# Tuning a helical minibinder against a Marinobacterium dehydrogenase

This site on a dehydrogenase from Marinobacterium poses a mixed chemical problem. Nonpolar side chains sit beside glycine-containing loops and several acidic residues, so a binder has to cover a greasy surface while leaving the nearby charges and backbone groups with either water or a polar partner.

Target sequence: MKIQPKPSIVPLPAPRFLPRRTRTKLLPLEPCVTNSHAFHLNLLKIAYNNLTQQADFKDDQVESVNIEFLNQFASLVEAYEQHQPGAYDQGQDVLVRMVRSYPQYVHLVARDLFWLFGGECLHFMSDEEIGQFQQLDEALSEAEAQQHEVDYLQLRQAVLDPGSDTRH

Starting minibinder, 88 residues: MEEIIAILASGPAPSKAERDFLRFLTFFLELMYERALEEGGRSEREIAVELVESGRRLARRRLYPELPPEQREAWERRFERARRFAEQ

Predicted structure:
């Protein structure tokens, strides 16, 4: 049995700061995101911000079902930011609804969020992705146990893309 | 796999953190078990043992920080019972 996690590149969605073409304001990103919670919060905010700039969401005549989804997504961001106990259930509901009702926009959501929220979200992840995120979780736990300063992005790059030495 | 999950869910009325984790864990175990069987090359026993240990690592990462030490030990005992069942 070969348990060789092959690193794959899980791209991080870039923030998109487009001209104001939507009725919804962009969520401000967290600065200096090195810990896991702040990093995932920014991933949520980036996904939300990019979504609000898509055709279904940026028109003055946005359909009520799309407004409801944006509100559901915004509620998730707030719940996660405030560490509300139901935030993970809300995350599962939002991401599953996004896959089922907005498949054209799923690429705006970092894969980290599917792993974070789990449940039915895992249906949309390959065994390789799940294995990679399990390895990342273990690396994070080890770093925290040693009381080292935890840098989620650095560990993520080491586990998921060890050949990427970056552009400086 | 149903019986392993039943062992893991066997505690008293769970807190919200435990309920959230059990939902995550149940889906994870069922999904990965089904995929591992479809892949082939490992027995059901080998797959089940490996998945119980994967679930234990997930619990240590995602659940135990929300638990007092006494409850962490109770969960370790549940994982140990589940592992022993899987080894049969």
């Amino acid at each position: 049995m070969k348990i060789q996690p092959k690193p794959s590149i899980v791209p991080l969605p870039a923030p998109r700061f487009l001209p104001r073409r939507t009725r919804t304001k962009l969520l401000p990103l967290e600065p200096c995101v090195t810990n896991s919670h702040a990093f995932h919060l920014n991933l949520l905010k980036i996904a939300y911000n990019n979504l609000t700039q898509q055709a279904d969401f940026k028109d003055d005549q946005v359909e009520s079902v799309n407004i409801e989804f944006l509100n559901q997504f915004a509620s998730l961001v707030e719940a996660y930011e405030q560490h509300q106990p139901g935030a993970y259930d809300q995350g599962q509901d939002v991401l599953v609804r996004m896959v089922r009702s907005y498949p054209q926009y799923v690429h705006l959501v970092a894969r980290d969020l599917f792993w974070l929220f789990g449940g039915e979200c895992l249906h949309f992840m390959s065994d390789e992705e799940i294995g990679q995120f399990q390895q990342l979780d273990e690396a994070l736990s080890e770093a925290e146990a040693q009381q080292h300063e935890v840098d989620y992005l650095q560990l993520r790059q080491a586990v998921l893309d060890p050949g990427s030495d970056t552009r400086h | 796999m149903e019986e392993i999950i039943a062992i893991l869910a066997s505690g008293p009325a769970p807190s919200k953190a435990e309920r959230d984790f059990l939902r995550f864990l149940t889906f994870f175990l069922e999904l990965m078990y089904e995929r591992a069987l479809e892949e082939g090359g490992r027995s059901e026993r080998e797959i089940a043992v490996e998945l119980v240990e994967s679930g234990r690592r997930l619990a240590r990462r995602r659940l135990y920080p929300e638990l007092p030490p006494e409850q962490r030990e109770a969960w370790e005992r549940r994982f140990e019972r589940a592992r022993r069942f899987a080894e049969q």

The binder meets the target through helices 2 and 3. Helix 2 lies over the target's Trp115, Leu122 and neighbouring loops, and helix 3 faces the stretch around Gln134, Asp137 and Glu138. All structures and binding outcomes here are computational predictions, and none has been measured. Each trial makes one mutation in the parent sequence, meaning the best design so far, and is compared with it.

## 1. R61V

With R61V, predicted affinity rises. In the starting design, Arg61 on helix 3 rests against the target's Asp137 and forms a salt bridge with Glu144. Valine gives up that bridge but touches both Asp137 and Glu138, while the binder's Leu31 loses contact with the target's His123. An exposed salt bridge often contributes little, so compact packing may be worth more here. Val61 is carried forward.

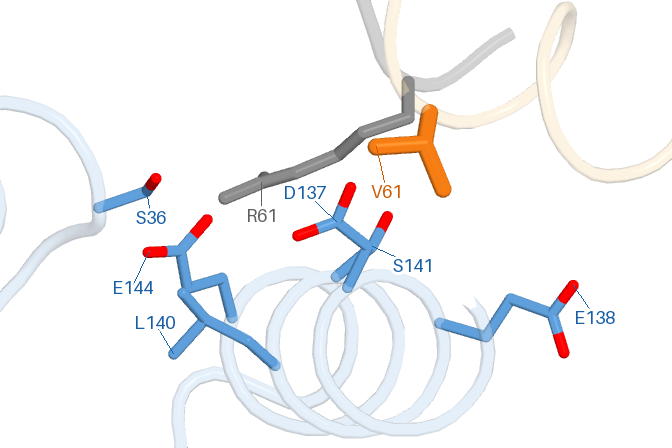
R61V near the target's Asp137, Glu138 and Glu144, with the old side chain in gray, the new one in orange and target residues in blue. Throughout, dashed lines are the polar contacts of just the one model drawn; the description keeps to bonds found in a majority of the models.

## 2. F27L

F27L weakens the modelled interaction. Phe27 on helix 2 lies against the target's Gly119, Glu120 and His123. Leucine is also hydrophobic, but branched where the ring is flat. The variant cannot be placed reliably on the target, so its contacts offer no explanation, and the parent sequence stands.

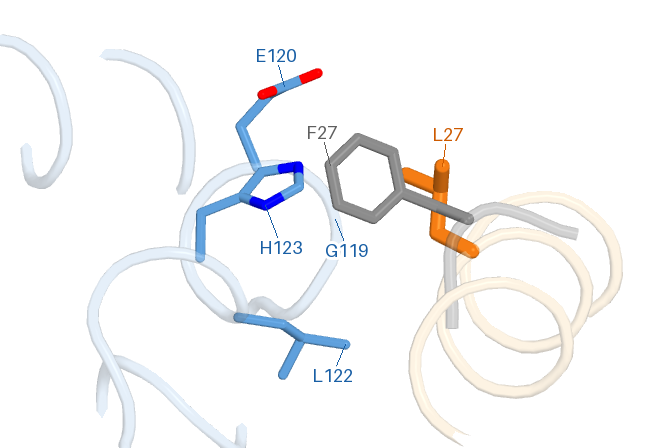
F27L beside the target's Gly119, Glu120, Leu122 and His123.

## 3. V61F

Predicted affinity falls sharply with V61F. The binder's Val61 sits against the target's Asp137 and Glu138, whereas the phenylalanine variant has no dependable bound arrangement. A rigid ring may fit poorly on an acidic surface that accommodates a small valine or a flexible arginine. Val61 stays.

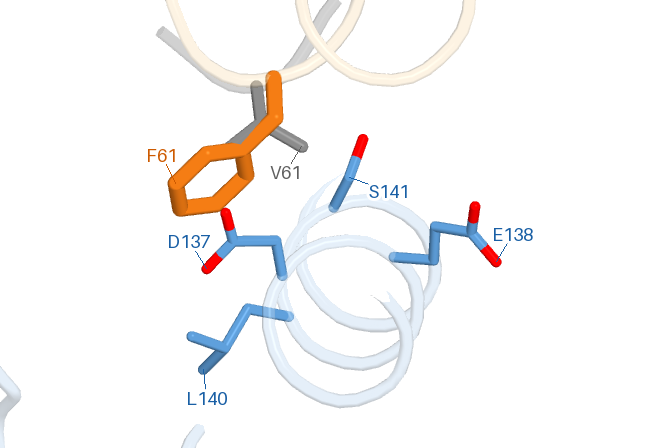
V61F with the target's Asp137, Glu138, Leu140 and Ser141.

## 4. F27W

After F27W, the modelled interaction gets weaker. Tryptophan reaches the same target residues as phenylalanine: Gly119, Glu120 and His123. Elsewhere on helix 2, however, Phe28 loses its packing against the target's Leu122, and Arg35 loses its hydrogen bond to that residue's backbone. The larger ring may hold its neighbours away from the surface. The mutation is dropped.

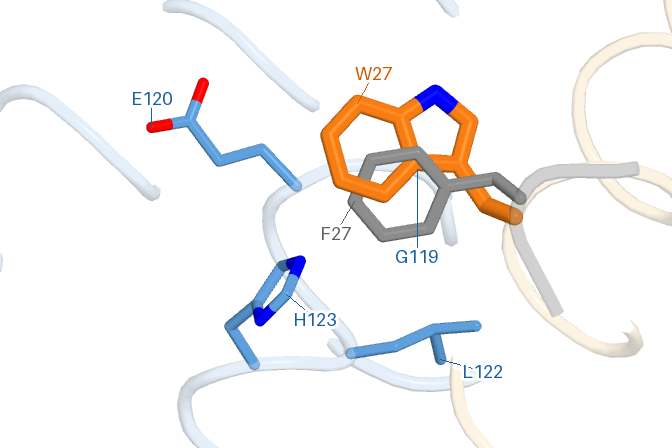
F27W alongside the target's Gly119, Glu120, Leu122 and His123.

## 5. R35H

R35H makes the modelled interaction much weaker. Arg35 on helix 2 hydrogen-bonds to the backbone of the target's Leu122 and Met125 and forms a salt bridge with Asp127. Histidine is shorter and mostly uncharged at neutral pH, so it probably cannot do both jobs, although this variant's placement is too uncertain to confirm that. Arg35 is retained.

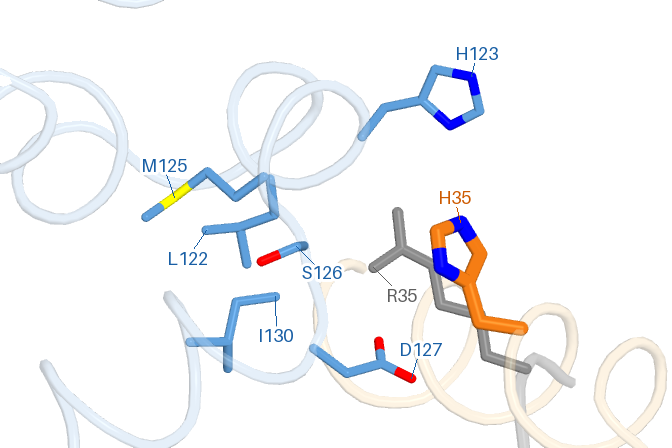
R35H near the target's Leu122, Met125 and Asp127.

## 6. M32Y

M32Y brings a large fall in predicted affinity. Met32 on helix 2 fits against the target's Asp127 and Ile130, and no trustworthy pose emerges with tyrosine. Methionine can bend to follow a surface, which suggests that a stiff, wide ring is the harder shape to accommodate here. The parent sequence is unchanged.

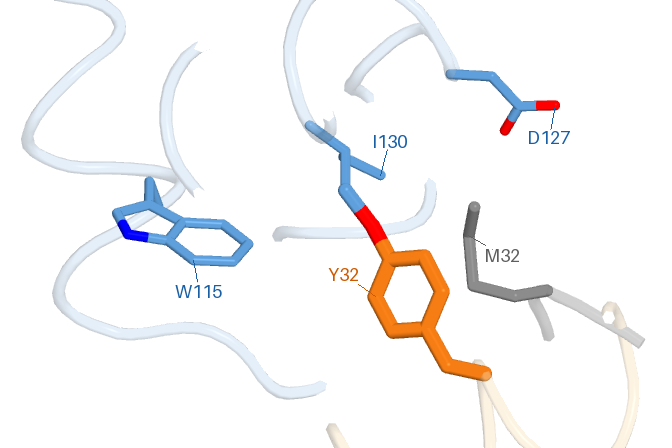
M32Y with the target's Trp115, Asp127 and Ile130.

## 7. S54R

The modelled interaction gets stronger with S54R. Ser54 on helix 3 already hydrogen-bonds to the target's Gln134. Arginine keeps a hydrogen bond to that residue and adds one involving backbone. Its reach and multiple donor groups plausibly let it engage the glutamine more fully. Arg54 joins the parent sequence.

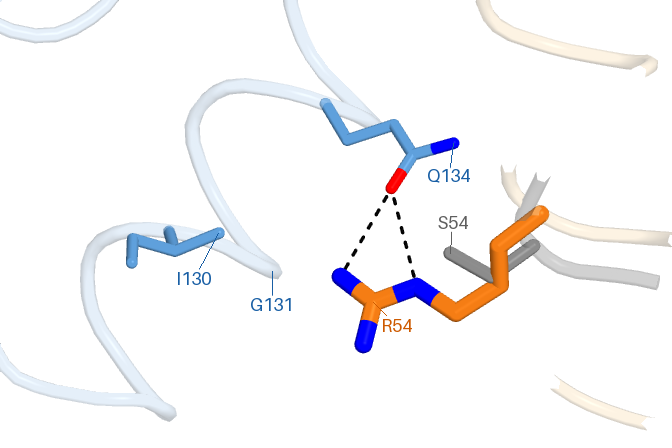
S54R facing the target's Ile130, Gly131 and Gln134.

## 8. R62F

With R62F, predicted affinity falls steeply. Arg62 on helix 3 donates hydrogen bonds to the backbone of the target's Trp115 and Leu116 and pairs with Asp137. A phenyl ring can do neither. The binder adopts a different pose, in which Phe62 lies against the target's Gln154 and Gln157, suggesting that the arginine helps fix the original orientation. Arg62 remains.

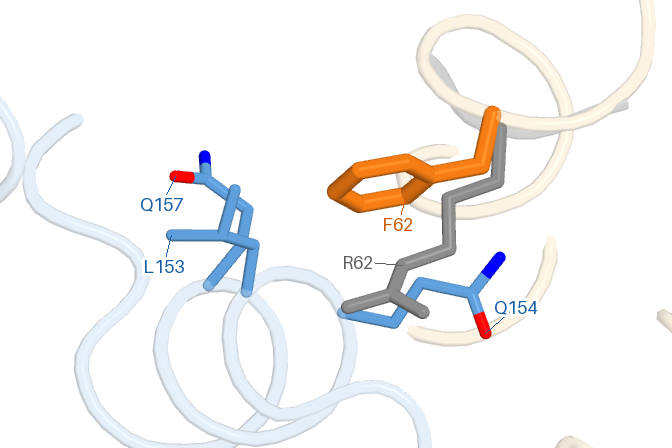
R62F, with the old binder laid onto the new pose, near the target's Leu153, Gln154 and Gln157.

## 9. L58F

L58F greatly weakens the modelled interaction. Leu58 on helix 3 contacts the target's Trp115 and Gln134, and so does phenylalanine. The losses appear on helix 2, where Phe24 and Phe28 no longer pack against the target's Trp115 and Met32 leaves Ile130. Extra bulk on one helix seems to unseat the other. Leu58 is kept.

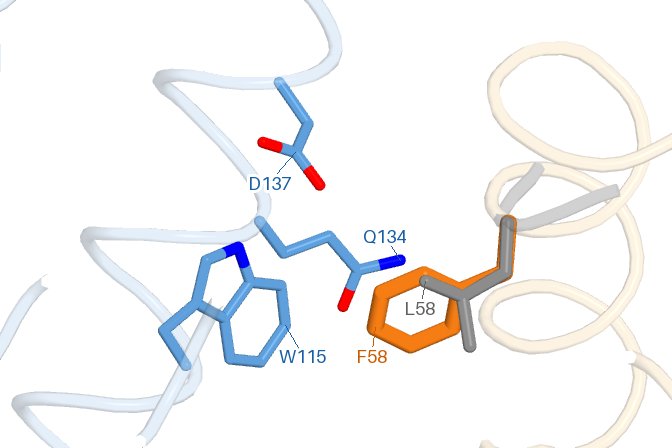
L58F among the target's Trp115, Gln134 and Asp137.

## 10. F27S

Predicted affinity rises with F27S. In the current parent sequence, Phe27 touches the target's Gly119, Glu120, Leu122 and His123. Serine touches only Gly119, but the binder's Leu31 regains its contact with the target's His123. Since leucine and tryptophan both fare worse than phenylalanine, size alone does not explain this position. A small polar residue may let helix 2 settle against the loop without covering acidic Glu120 with hydrocarbon. Ser27 is carried forward.

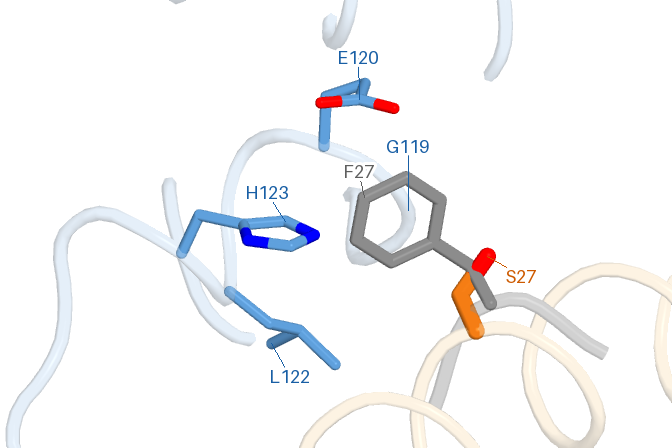
F27S next to the target's Gly119, Glu120, Leu122 and His123.

## 11. I47D

I47D lowers predicted affinity. Neither isoleucine nor aspartate at this helix 3 position makes a lasting contact with the target, so contacts do not explain the result. Aspartate might destabilize the helix or add unwelcome negative charge opposite an acidic site. Ile47 stays.

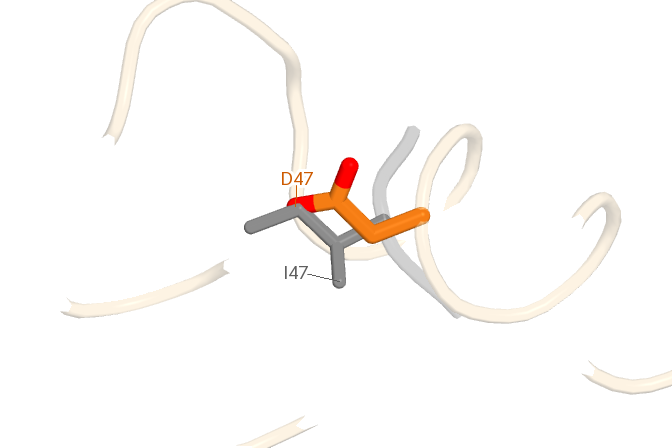
I47D, with no target residue close enough to be drawn.

## 12. F24W

F24W strengthens the modelled interaction. Phe24 on helix 2 packs against the target's Trp115 and Gly118. Tryptophan preserves that packing and adds hydrogen bonding to the backbone of Trp115 and Leu116, and the binder's Arg54 now also packs against the target's Gln134. Indole likely suits this spot because it offers both an aromatic face and an NH for nearby carbonyls. Trp24 enters the parent sequence.

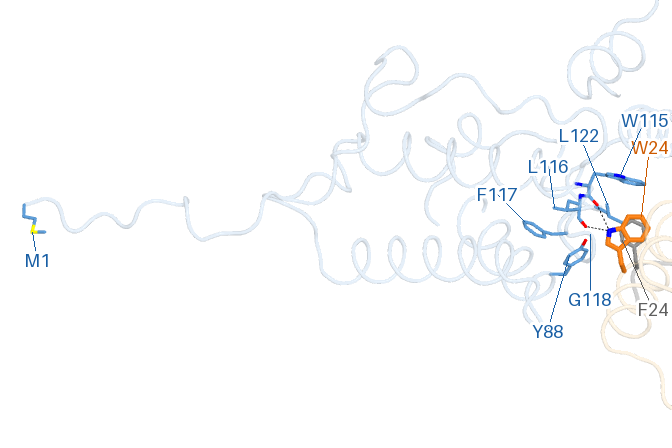
F24W beside the target's Trp115, Leu116, Phe117 and Gly118.

## 13. L31Q

With L31Q, the modelled interaction gets weaker. Leu31 on helix 2 leans on the target's Leu122 and His123. Glutamine keeps both contacts and hydrogen-bonds to His123 and the Gly119 backbone. The binder's Arg35 also gains a bond to the target's Leu122 backbone, while Ser27 loses touch with Gly119. The added bonds may not repay the cost of stripping water from an amide. Leu31 is retained.

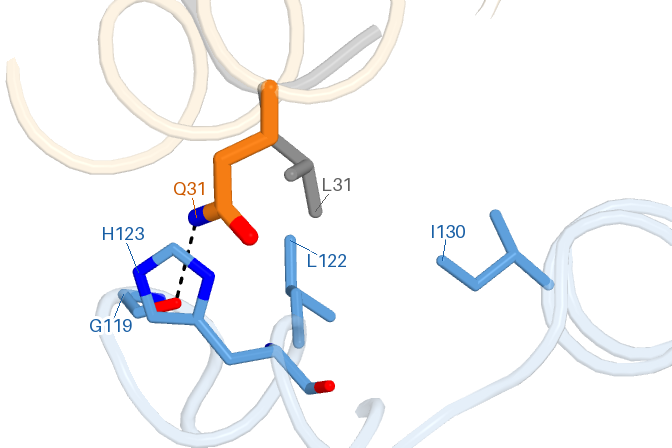
L31Q near the target's Gly119, Leu122 and His123.

## 14. L58P

Predicted affinity falls with L58P. The binder's Leu58 packs against the target's Trp115 and Gln134, whereas proline only grazes Asp137. A new contact between the binder's Val61 and the target's Leu140 apparently does not compensate. Proline also lacks a backbone NH and may distort helix 3. The mutation is set aside.

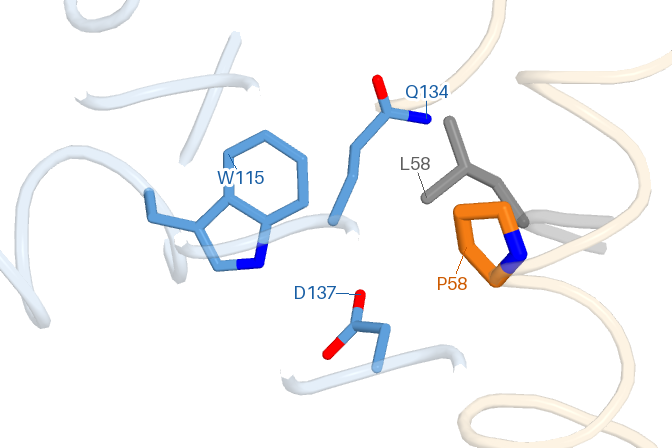
L58P with the target's Trp115, Gln134 and Asp137.

## 15. R57T

R57T leaves the modelled interaction weaker. Arg57 on helix 3 both lies against the target's Glu138 and forms a salt bridge with it. Threonine keeps the packing but has no charge, so the lost bridge is the likely cause. Arg57 stays.

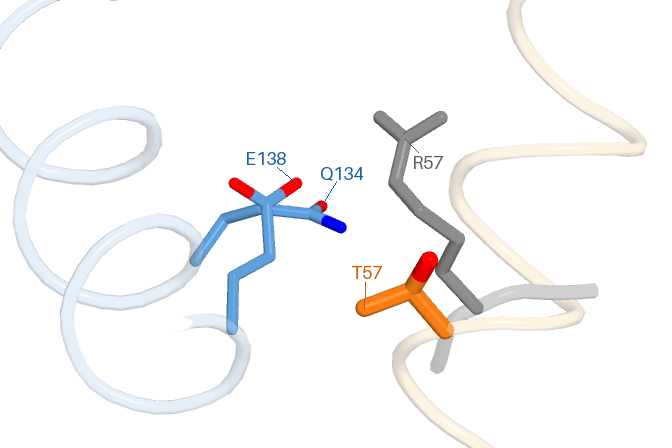
R57T facing the target's Gln134 and Glu138.

## 16. R54T

After R54T, predicted affinity falls by a wide margin. The binder's Arg54 engages the target's Gln134 through hydrogen bonds and packing. Threonine hardly reaches it, and the binder's Leu58 loses its Gln134 contact too. Serine also ranks below arginine here, suggesting that a short hydroxyl side chain is a poor substitute for a long donor. Arg54 is kept.

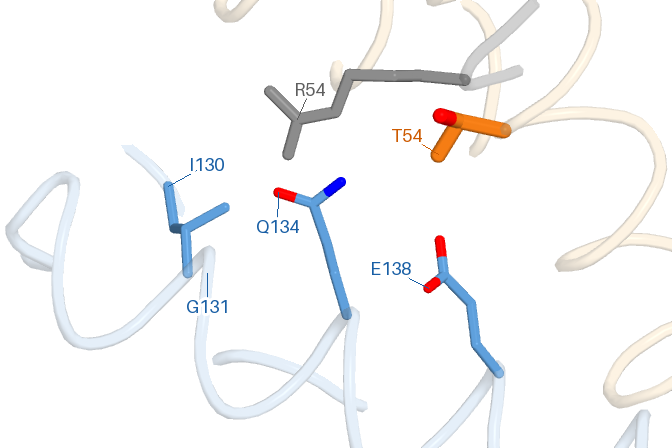
R54T near the target's Ile130, Gly131, Gln134 and Glu138.

## What this target wants from a binder

The best design in the series is F24W/F27S/S54R/R61V. Its predicted affinity is far higher than that of the starting design, and its interface is modelled with confidence.

Final sequence: MEEIIAILASGPAPSKAERDFLRWLTSFLELMYERALEEGGRSEREIAVELVERGRRLARVRLYPELPPEQREAWERRFERARRFAEQ

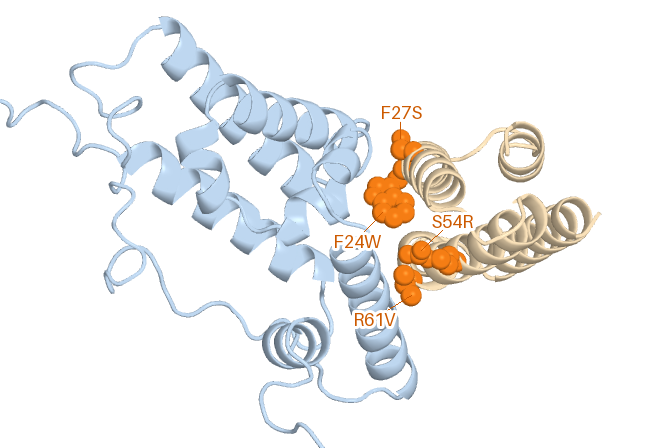
The whole final complex, with the target in pale blue, the binder in pale orange and the side chains that differ from the start as orange spheres.

The predictions favor a closely fitted nonpolar centre, with the binder's Trp24, Phe28, Leu31, Met32 and Leu58 covering the target's Trp115, Leu122 and Ile130. At position 24 they prefer an aromatic ring that can also donate a hydrogen bond to the target backbone.

Around that centre they favor arginines with specific target partners: Arg35 with Asp127 and the Met125 backbone, Arg54 with Gln134, Arg57 with Glu138, and Arg62 with the backbone of Trp115 and Leu116. Small residues do best among those tried at positions 27 and 61, with serine against the target's Gly119 and valine against Asp137, Glu138 and Ser141.

The predictions disfavor aromatic replacements at binder positions 32, 58, 61 and 62, and shorter substitutes for the partnered arginines. They also count against bulky hydrophobic residues at 27, glutamine at 31, aspartate at 47 and proline at 58. Extra contacts at one residue do not guarantee a stronger modelled interaction, so each mutation is best judged together with what its neighbours gain or lose.